Side-chain changes in a nanobody designed against an anti-sigma-factor antagonist

The starting design is a nanobody whose CDR1 and CDR2 loops rest on a largely helical face of an anti-sigma-factor antagonist from Ectothiorhodospiraceae.

Target: MSRAGGKQAQLESTGEAGRFQLSGDLSFETVPGLWAEAERLFRGSGDVELDLGAVARTDSAGLALLVALTRRAAQHDQAIRFCHFPEQLRAMARLSGLADFLQLAPEKA

Starting design: QVQLVESGGGLVQAGGSLRLSCAASGFNFVLLEVHWYRQAPGKEREWVAAIETVSGDTHYADSVKGRFTISRDNAKNTVYLQMNSLKPEDTAVYYCNVEVARGSGLVYEYWGQGTQVTVSS

Predicted structure:
């Protein structure tokens, strides 16, 4: 059985309040659905922690999603934090100068 | 620096089609919104269509609904405007306008140089 058109990316609650996981491939094809889920799941939530450890692949659409989520959180007086940030996304964020905006951990000495 | 390259303009007979492209190049920004505007000789610039990159939502001016479709390339910072059923009143210079996030997360606006679309009757 092929995986065509099935699960490609998901945003899910972990079962702990305010803690969510993003998984799969982040692309311009999957990001709109993830955004819609964030609108549903983060509504009325307190602070949000989003685990990115299960992200398999990403491109600039993934970075755009995280920027949009950070902007959304600010508009709702909501703190958002990202953990297990994939190296692909970290590299893109640094090239765009957005690491501080996304609150990525500082470079280690 | 953000650079915009518009292409795909030209001369076409009424009822015909053209596809415009707007390629945003550079690696130091995140593309948030892409708009198309147009300006006919002697008229004010008017908004035509928009796409939001994250939500995928598209928006159109009433004058082009059902005839124009804005879309994006999944692999690139490239946006297209498919223009069908063209009319002489669609004759204009078409401009790409982008909103990007960079640096501190502030949103910056950039304009292309424009591409000419001429629809003959």
């Amino acid at each position: 059985m092929s995986r065509a058109g099935g699960k490609q990316a998901q945003l899910e609650s972990t079962g702990e309040a305010g803690r969510f996981q993003l998984s799969g491939d982040l692309s311009f094809e999957t990001v709109p659905g993830l955004w819609a889920e964030a609108e549903r799941l983060f509504r009325g939530s307190g602070d949000v922690e989003l685990d990115l450890g299960a992200v398999a692949r990403t491109d600039s659409a993934g970075l755009a999603l995280l920027v949009a989520l950070t902007r959304r959180a600010a508009q709702h007086d909501q703190a958002i934090r990202f953990c297990h940030f994939p190296e692909q996304l970290r590299a893109m964020a640094r090239l765009s100068g957005l690491a501080d905006f996304l609150q990525l951990a500082p470079e280690k000495a | 620096q953000v650079q915009l390259v518009e292409s795909g303009g030209g001369l076409v007979q009424a009822g015909g089609s053209l596809r415009l492209s707007c390629a945003a190049s550079g690696f130091n920004f995140v593309l948030l919104e892409v708009h198309w505007y147009r300006q006919a000789p002697g008229k004010e610039r008017e908004w035509v269509a928009a796409i939001e990159t994250v939500s995928g939502d598209t928006h159109y001016a009433d004058s082009v609904k059902g005839r124009f479709t804005i879309s994006r390339d999944n692999a690139k910072n490239t946006v297209y405007l498919q223009m069908n059923s063209l009319k002489p009143e669609d004759t204009a210079v078409y401009y790409c306008n982008v909103e990007v996030a960079r640096g501190s997360g502030l949103v910056y606006e950039y304009w292309g140089q424009g591409t000419q679309v001429t629809v003959s009757s």

Numbering is sequential along each chain, without antibody conventions. Binder Val30 lies against target Leu63, Ala64, Val67 and Leu98, and binder Val54 against target Val31, Trp35, Ala64, Leu65 and Ala68. The nanobody's framework residues Arg72 and Asn74 meet target Phe28, while its CDR3 residue Gly103 forms a backbone hydrogen bond with target Ser96.

All structures and binding outcomes here are computed, not measured in a laboratory. Each design alters the best one so far, called the parent.

(1) V54K+G105E replaces the binder's valine beside target Trp35 and a CDR3 glycine that grazes target Arg71, Leu98 and Phe101. The predictions make this a large loss for binding, and no reliable pose emerges. Burying lysine among nonpolar residues is plausibly costly, although the glutamate may contribute.

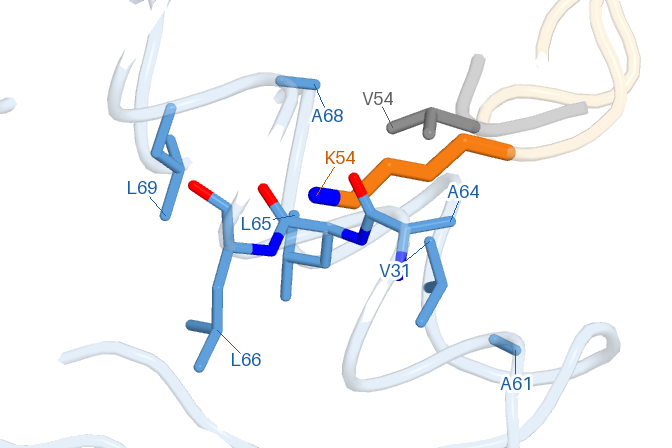
V54K superimposed on the parent's pose near target Val31, Ala64, Leu65 and Ala68, with the old side chain gray, the new one orange and target residues blue. In every panel, a dashed line is a polar contact in that particular model; some don't hold up in repeat predictions, and the text doesn't count them.

(2) F29Y+L32M alters two CDR1 residues, lightly touching target Ser96 and target Val67 and Arg71, respectively. The binder is now predicted to bind more readily, and this becomes the parent. Its Tyr29 makes a backbone hydrogen bond to target Ser96, and its Met32 settles against target Ala64 and Val67, perhaps helped by methionine's flexibility. Elsewhere, binder Thr53 reaches target Phe28, and binder Gly105 gains a backbone hydrogen bond to target Arg71.

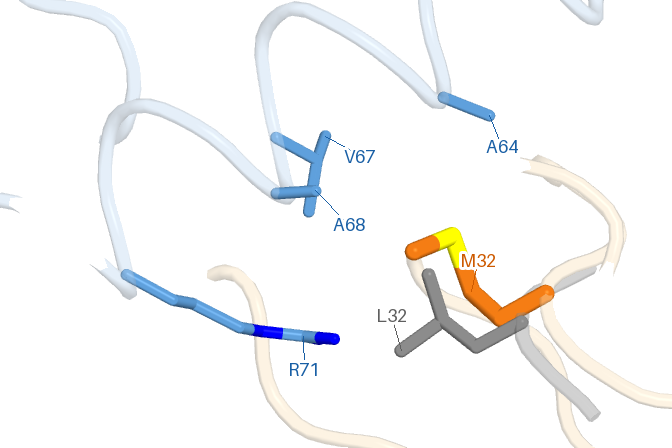
L32M beside target Ala64, Val67, Ala68 and Arg71.

(3) S104Y+G105R replaces a serine skimming target Gly97 and Phe101 and the glycine bonded to target Arg71. Relative to the parent, it is expected to bind worse. The tyrosine only brushes target Gly97, and the arginine finds no stable partner. The lost bond, or repulsion from target Arg71, may be responsible.

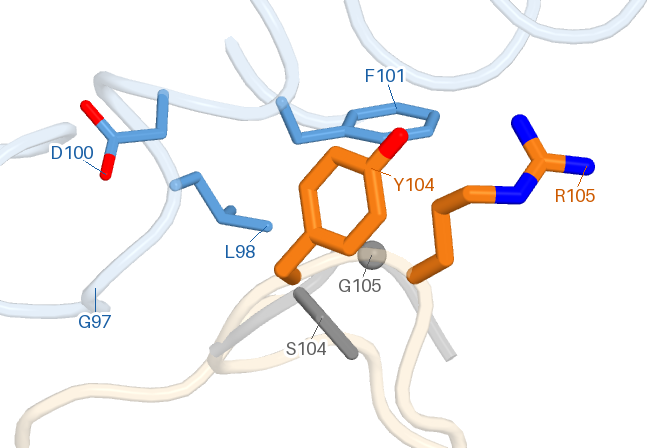
S104Y+G105R near target Gly97, Leu98, Asp100 and Phe101.

(4) G105F changes that hydrogen-bonded glycine alone. It is predicted to leave a poorer binder. The ring lies against target Arg71 and Phe101, but the backbone bond disappears, suggesting that added packing cannot replace the close approach glycine allows.

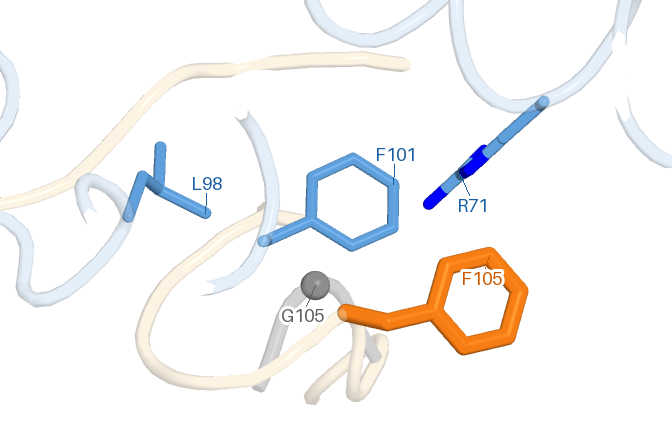
G105F with target Arg71, Leu98 and Phe101.

(5) N28G+Y108E changes a CDR1 asparagine that grazes target Leu95 and Ser96 and a CDR3 tyrosine with no lasting contact. In the model this is a gain for binding, and both changes are carried forward. Neither position adds contacts, but binder Met32 reaches target Ala68 and binder Arg102 meets target Ser96, while binder Val30 leaves target Leu98. Glycine may let CDR1 settle differently, though the credit cannot be divided.

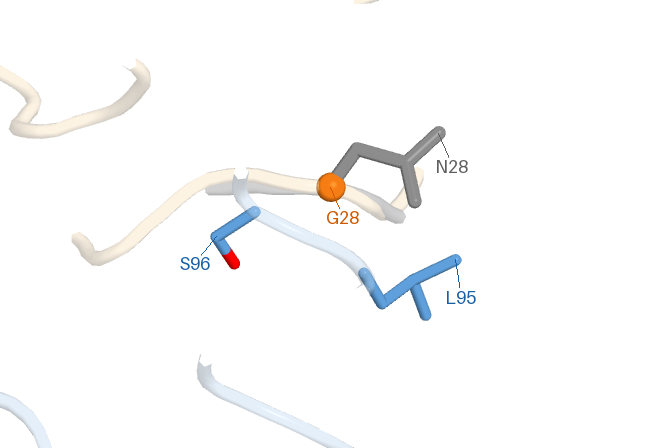
N28G beside target Leu95 and Ser96.

(6) A101V enlarges a CDR3 residue at the edge of target Val67, Arg71 and Leu98. The binder is predicted to bind about as before, so the parent stays. Valine touches these residues just as lightly. Binder Thr53 gains target Ala61, possibly offsetting the loss of target Ala68 by binder Met32 and of target Ser96 by binder Arg102.

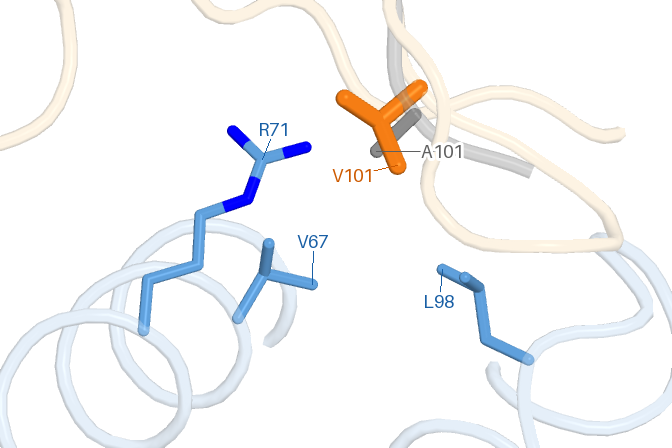
A101V near target Val67, Arg71 and Leu98.

(7) S104T adds a methyl group to a serine in faint contact with target Phe101. Computed binding is about the same as the parent's, and the change is not kept. The contact remains faint, as expected of a peripheral position.

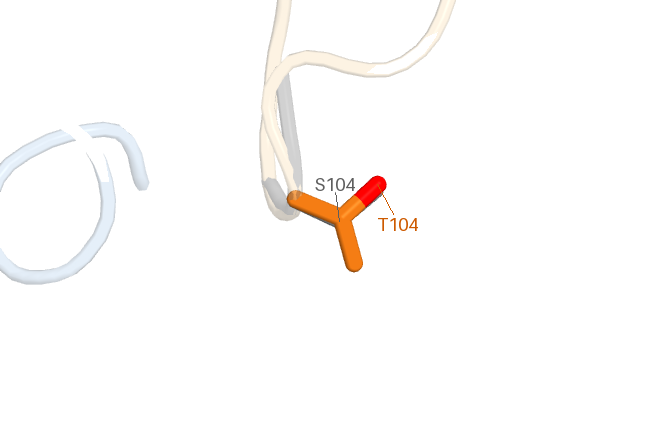
S104T, with no target residue close enough to be drawn.

(8) G28E+G103T replaces two glycines, one grazing target Leu95 and Ser96, the other bonded to the target Ser96 backbone. The prediction is a far poorer binder, without a dependable pose. Either side chain might crowd this stretch of the target or distort a loop.

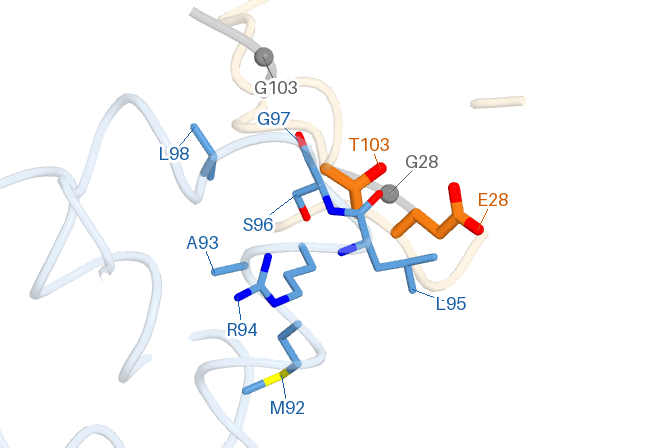
G28E+G103T superimposed on the parent's pose near target Leu95, Ser96 and Gly97.

(9) G28K+V54I changes the glycine beside target Leu95 and the valine nested between target Trp35 and Leu65. The modelled result is a large loss for binding. No credible pose remains for inspection, but both changes add bulk where room may be scarce.

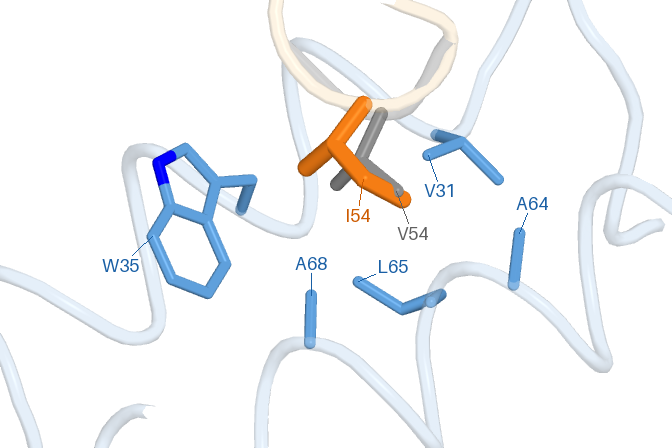
V54I among target Val31, Trp35, Ala64, Leu65 and Ala68.

(10) L31E+S55V alters a leucine brushing target Ala64 and a serine brushing target Pro32 and Trp35. The binder is now expected to bind far less readily, and its placement is uncertain. A charge near this nonpolar surface could be responsible, as could a branched side chain in CDR2.

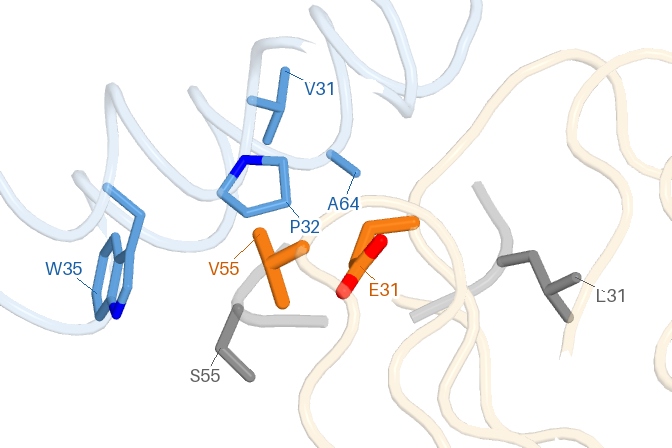
L31E+S55V superimposed on the parent's pose near target Val31, Pro32, Trp35 and Ala64.

(11) M32L+V54I changes the methionine lying on target Ala64, Val67 and Ala68 and the valine beside target Trp35. Relative to the parent, predicted binding is much worse. Isoleucine keeps the valine's partners, whereas leucine has no steady contact. This points toward the loss of methionine, without excluding strain from isoleucine.

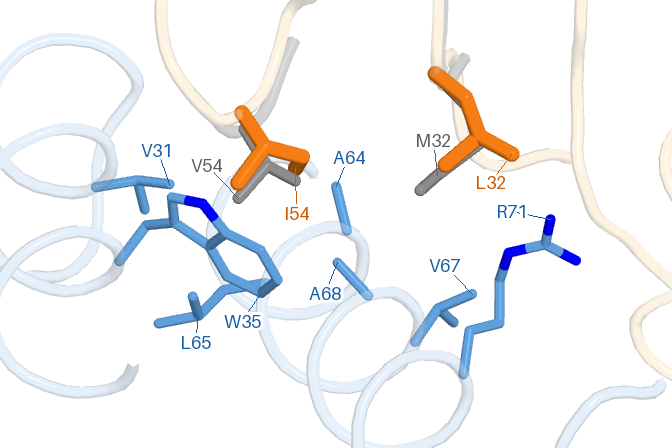
M32L+V54I with target Trp35, Ala64, Leu65, Val67 and Ala68.

(12) G28T+S55N changes two residues in light contact, one with target Leu95 and Ser96, the other with target Pro32 and Trp35. It is predicted to leave a much poorer binder. Asparagine stays marginal, while threonine meets target Leu95 and makes a backbone hydrogen bond to target Ser96. Binder Thr53 gains target Ala61, but binder Tyr29 loses its bond, and binder Met32 and Val54 lose target Ala68 and Val31, respectively. The loops seem to shift at a net cost.

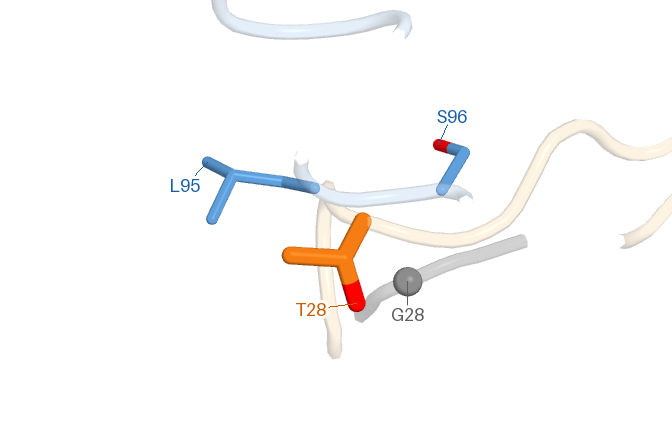
G28T beside target Leu95 and Ser96.

(13) V107G removes a CDR3 side chain that skims target Arg71. The model finds binding essentially unaffected, and the parent is retained. The slight contact persists, while binder Arg102 leaves target Ser96, suggesting that neither the valine nor that arginine contact matters much.

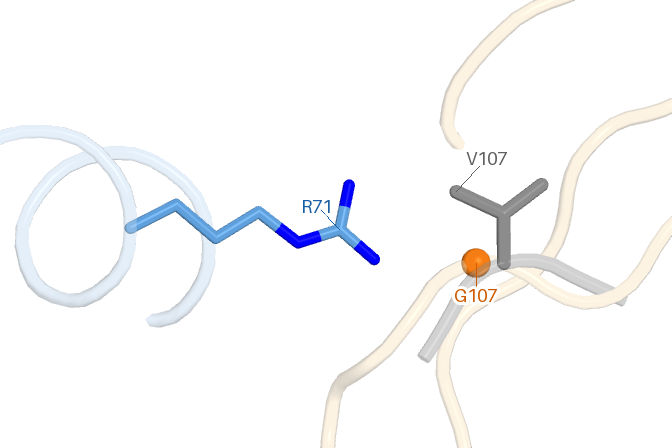
V107G near target Arg71.

(14) T53L replaces the CDR2 threonine resting on target Phe28. The binder is now predicted to bind more readily, and this design becomes the parent. Leucine has the same partner, so the contacts alone do not explain the gain, but a larger nonpolar side chain probably covers the aromatic ring better.

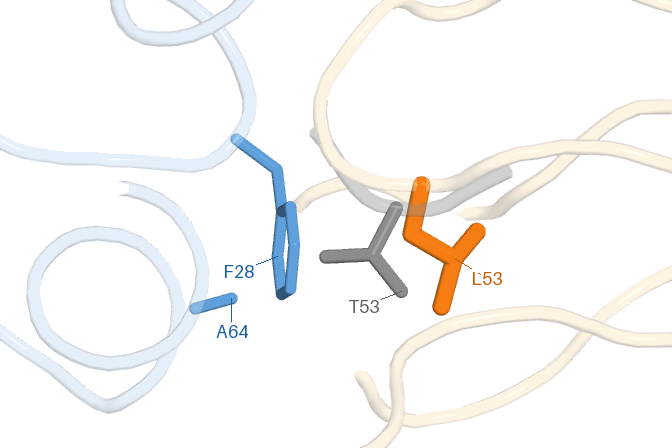
T53L with target Phe28 and Ala64.

(15) M32Y+S55I changes the methionine on target Ala64, Val67 and Ala68 and the serine bordering target Pro32 and Trp35. Relative to the parent, it is expected to bind far worse. Isoleucine lies against target Trp35, but tyrosine trades target Ala64 and Val67 for Arg71, and binder Arg102 leaves target Ser96. The rigid ring may fit poorly, although isoleucine could share the blame.

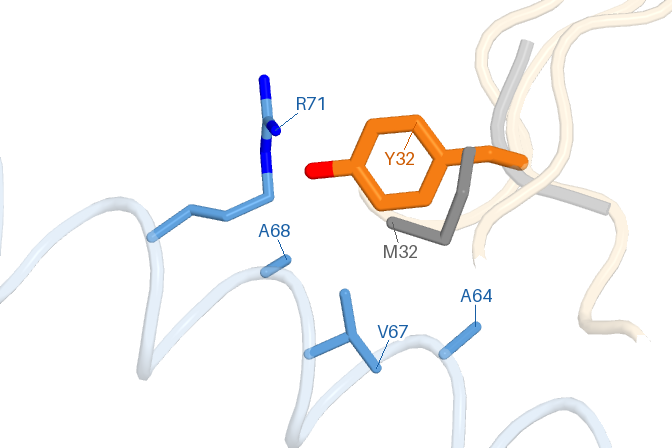
M32Y beside target Ala64, Val67, Ala68 and Arg71.

(16) Y29F removes the hydroxyl from the tyrosine bonded to target Ser96. It is predicted to leave binding about unchanged, and tyrosine is kept. The bond survives, as befits a backbone interaction. This suggests that L32M mattered more than F29Y in design 2.

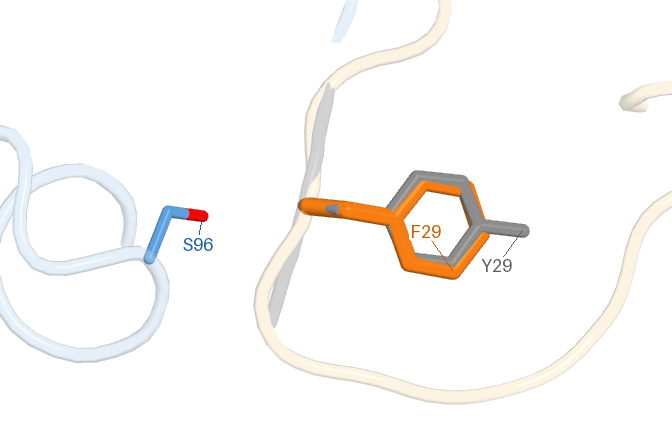
Y29F beside target Ser96.

(17) G28L changes only the glycine grazing target Leu95 and Ser96. The computed outcome is a loss for binding. Leucine rests on target Leu95, but binder Tyr29 loses its bond to target Ser96, as in design 12. A side chain here apparently disturbs the neighboring backbone.

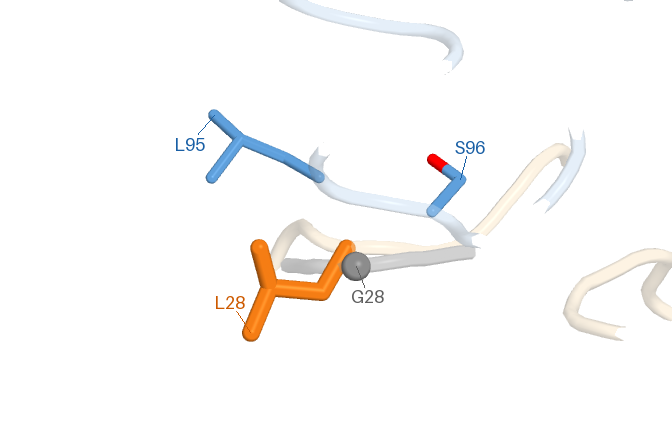
G28L beside target Leu95 and Ser96.

The best design overall is design 14, carrying N28G+F29Y+L32M+T53L+Y108E. Its interface is modelled with confidence, and it is predicted to bind far better than the starting design.

Final design: QVQLVESGGGLVQAGGSLRLSCAASGFGYVLMEVHWYRQAPGKEREWVAAIELVSGDTHYADSVKGRFTISRDNAKNTVYLQMNSLKPEDTAVYYCNVEVARGSGLVEEYWGQGTQVTVSS

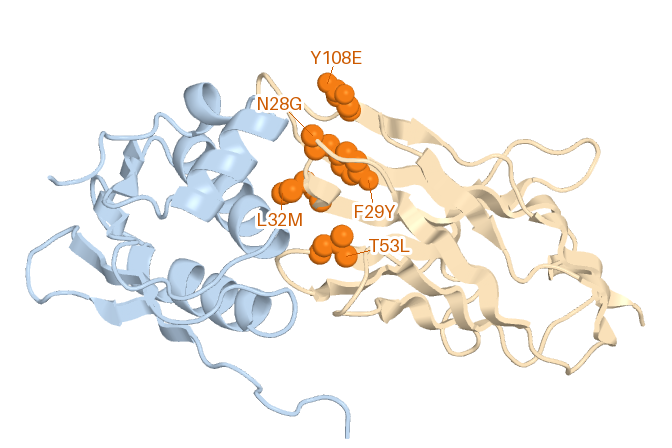
The final complex, with the target pale blue, the binder pale orange and side chains that differ from the start as orange spheres.

The predictions favor closely fitted nonpolar side chains on the target's helical face: binder Val30 on target Leu63 and Ala64, flexible Met32 on target Ala64, Val67 and Ala68, and compact Val54 beside target Trp35 and Leu65. Target Phe28 is best covered by binder Leu53, with framework Arg72 and Asn74 alongside. Around this core, binder residues 29 and 103 make backbone hydrogen bonds to target Ser96, and residue 105 to target Arg71. Either phenylalanine or tyrosine serves at 29, while glycine is favored at 28 and 105, where a bulky side chain adds packing but costs a bond.

The predictions also discourage replacing binder Leu31, Met32, Val54, Ser55 or Gly103, although that evidence comes only from paired changes. Modest changes at binder positions 101, 104 and 107 appear tolerated but unrewarding.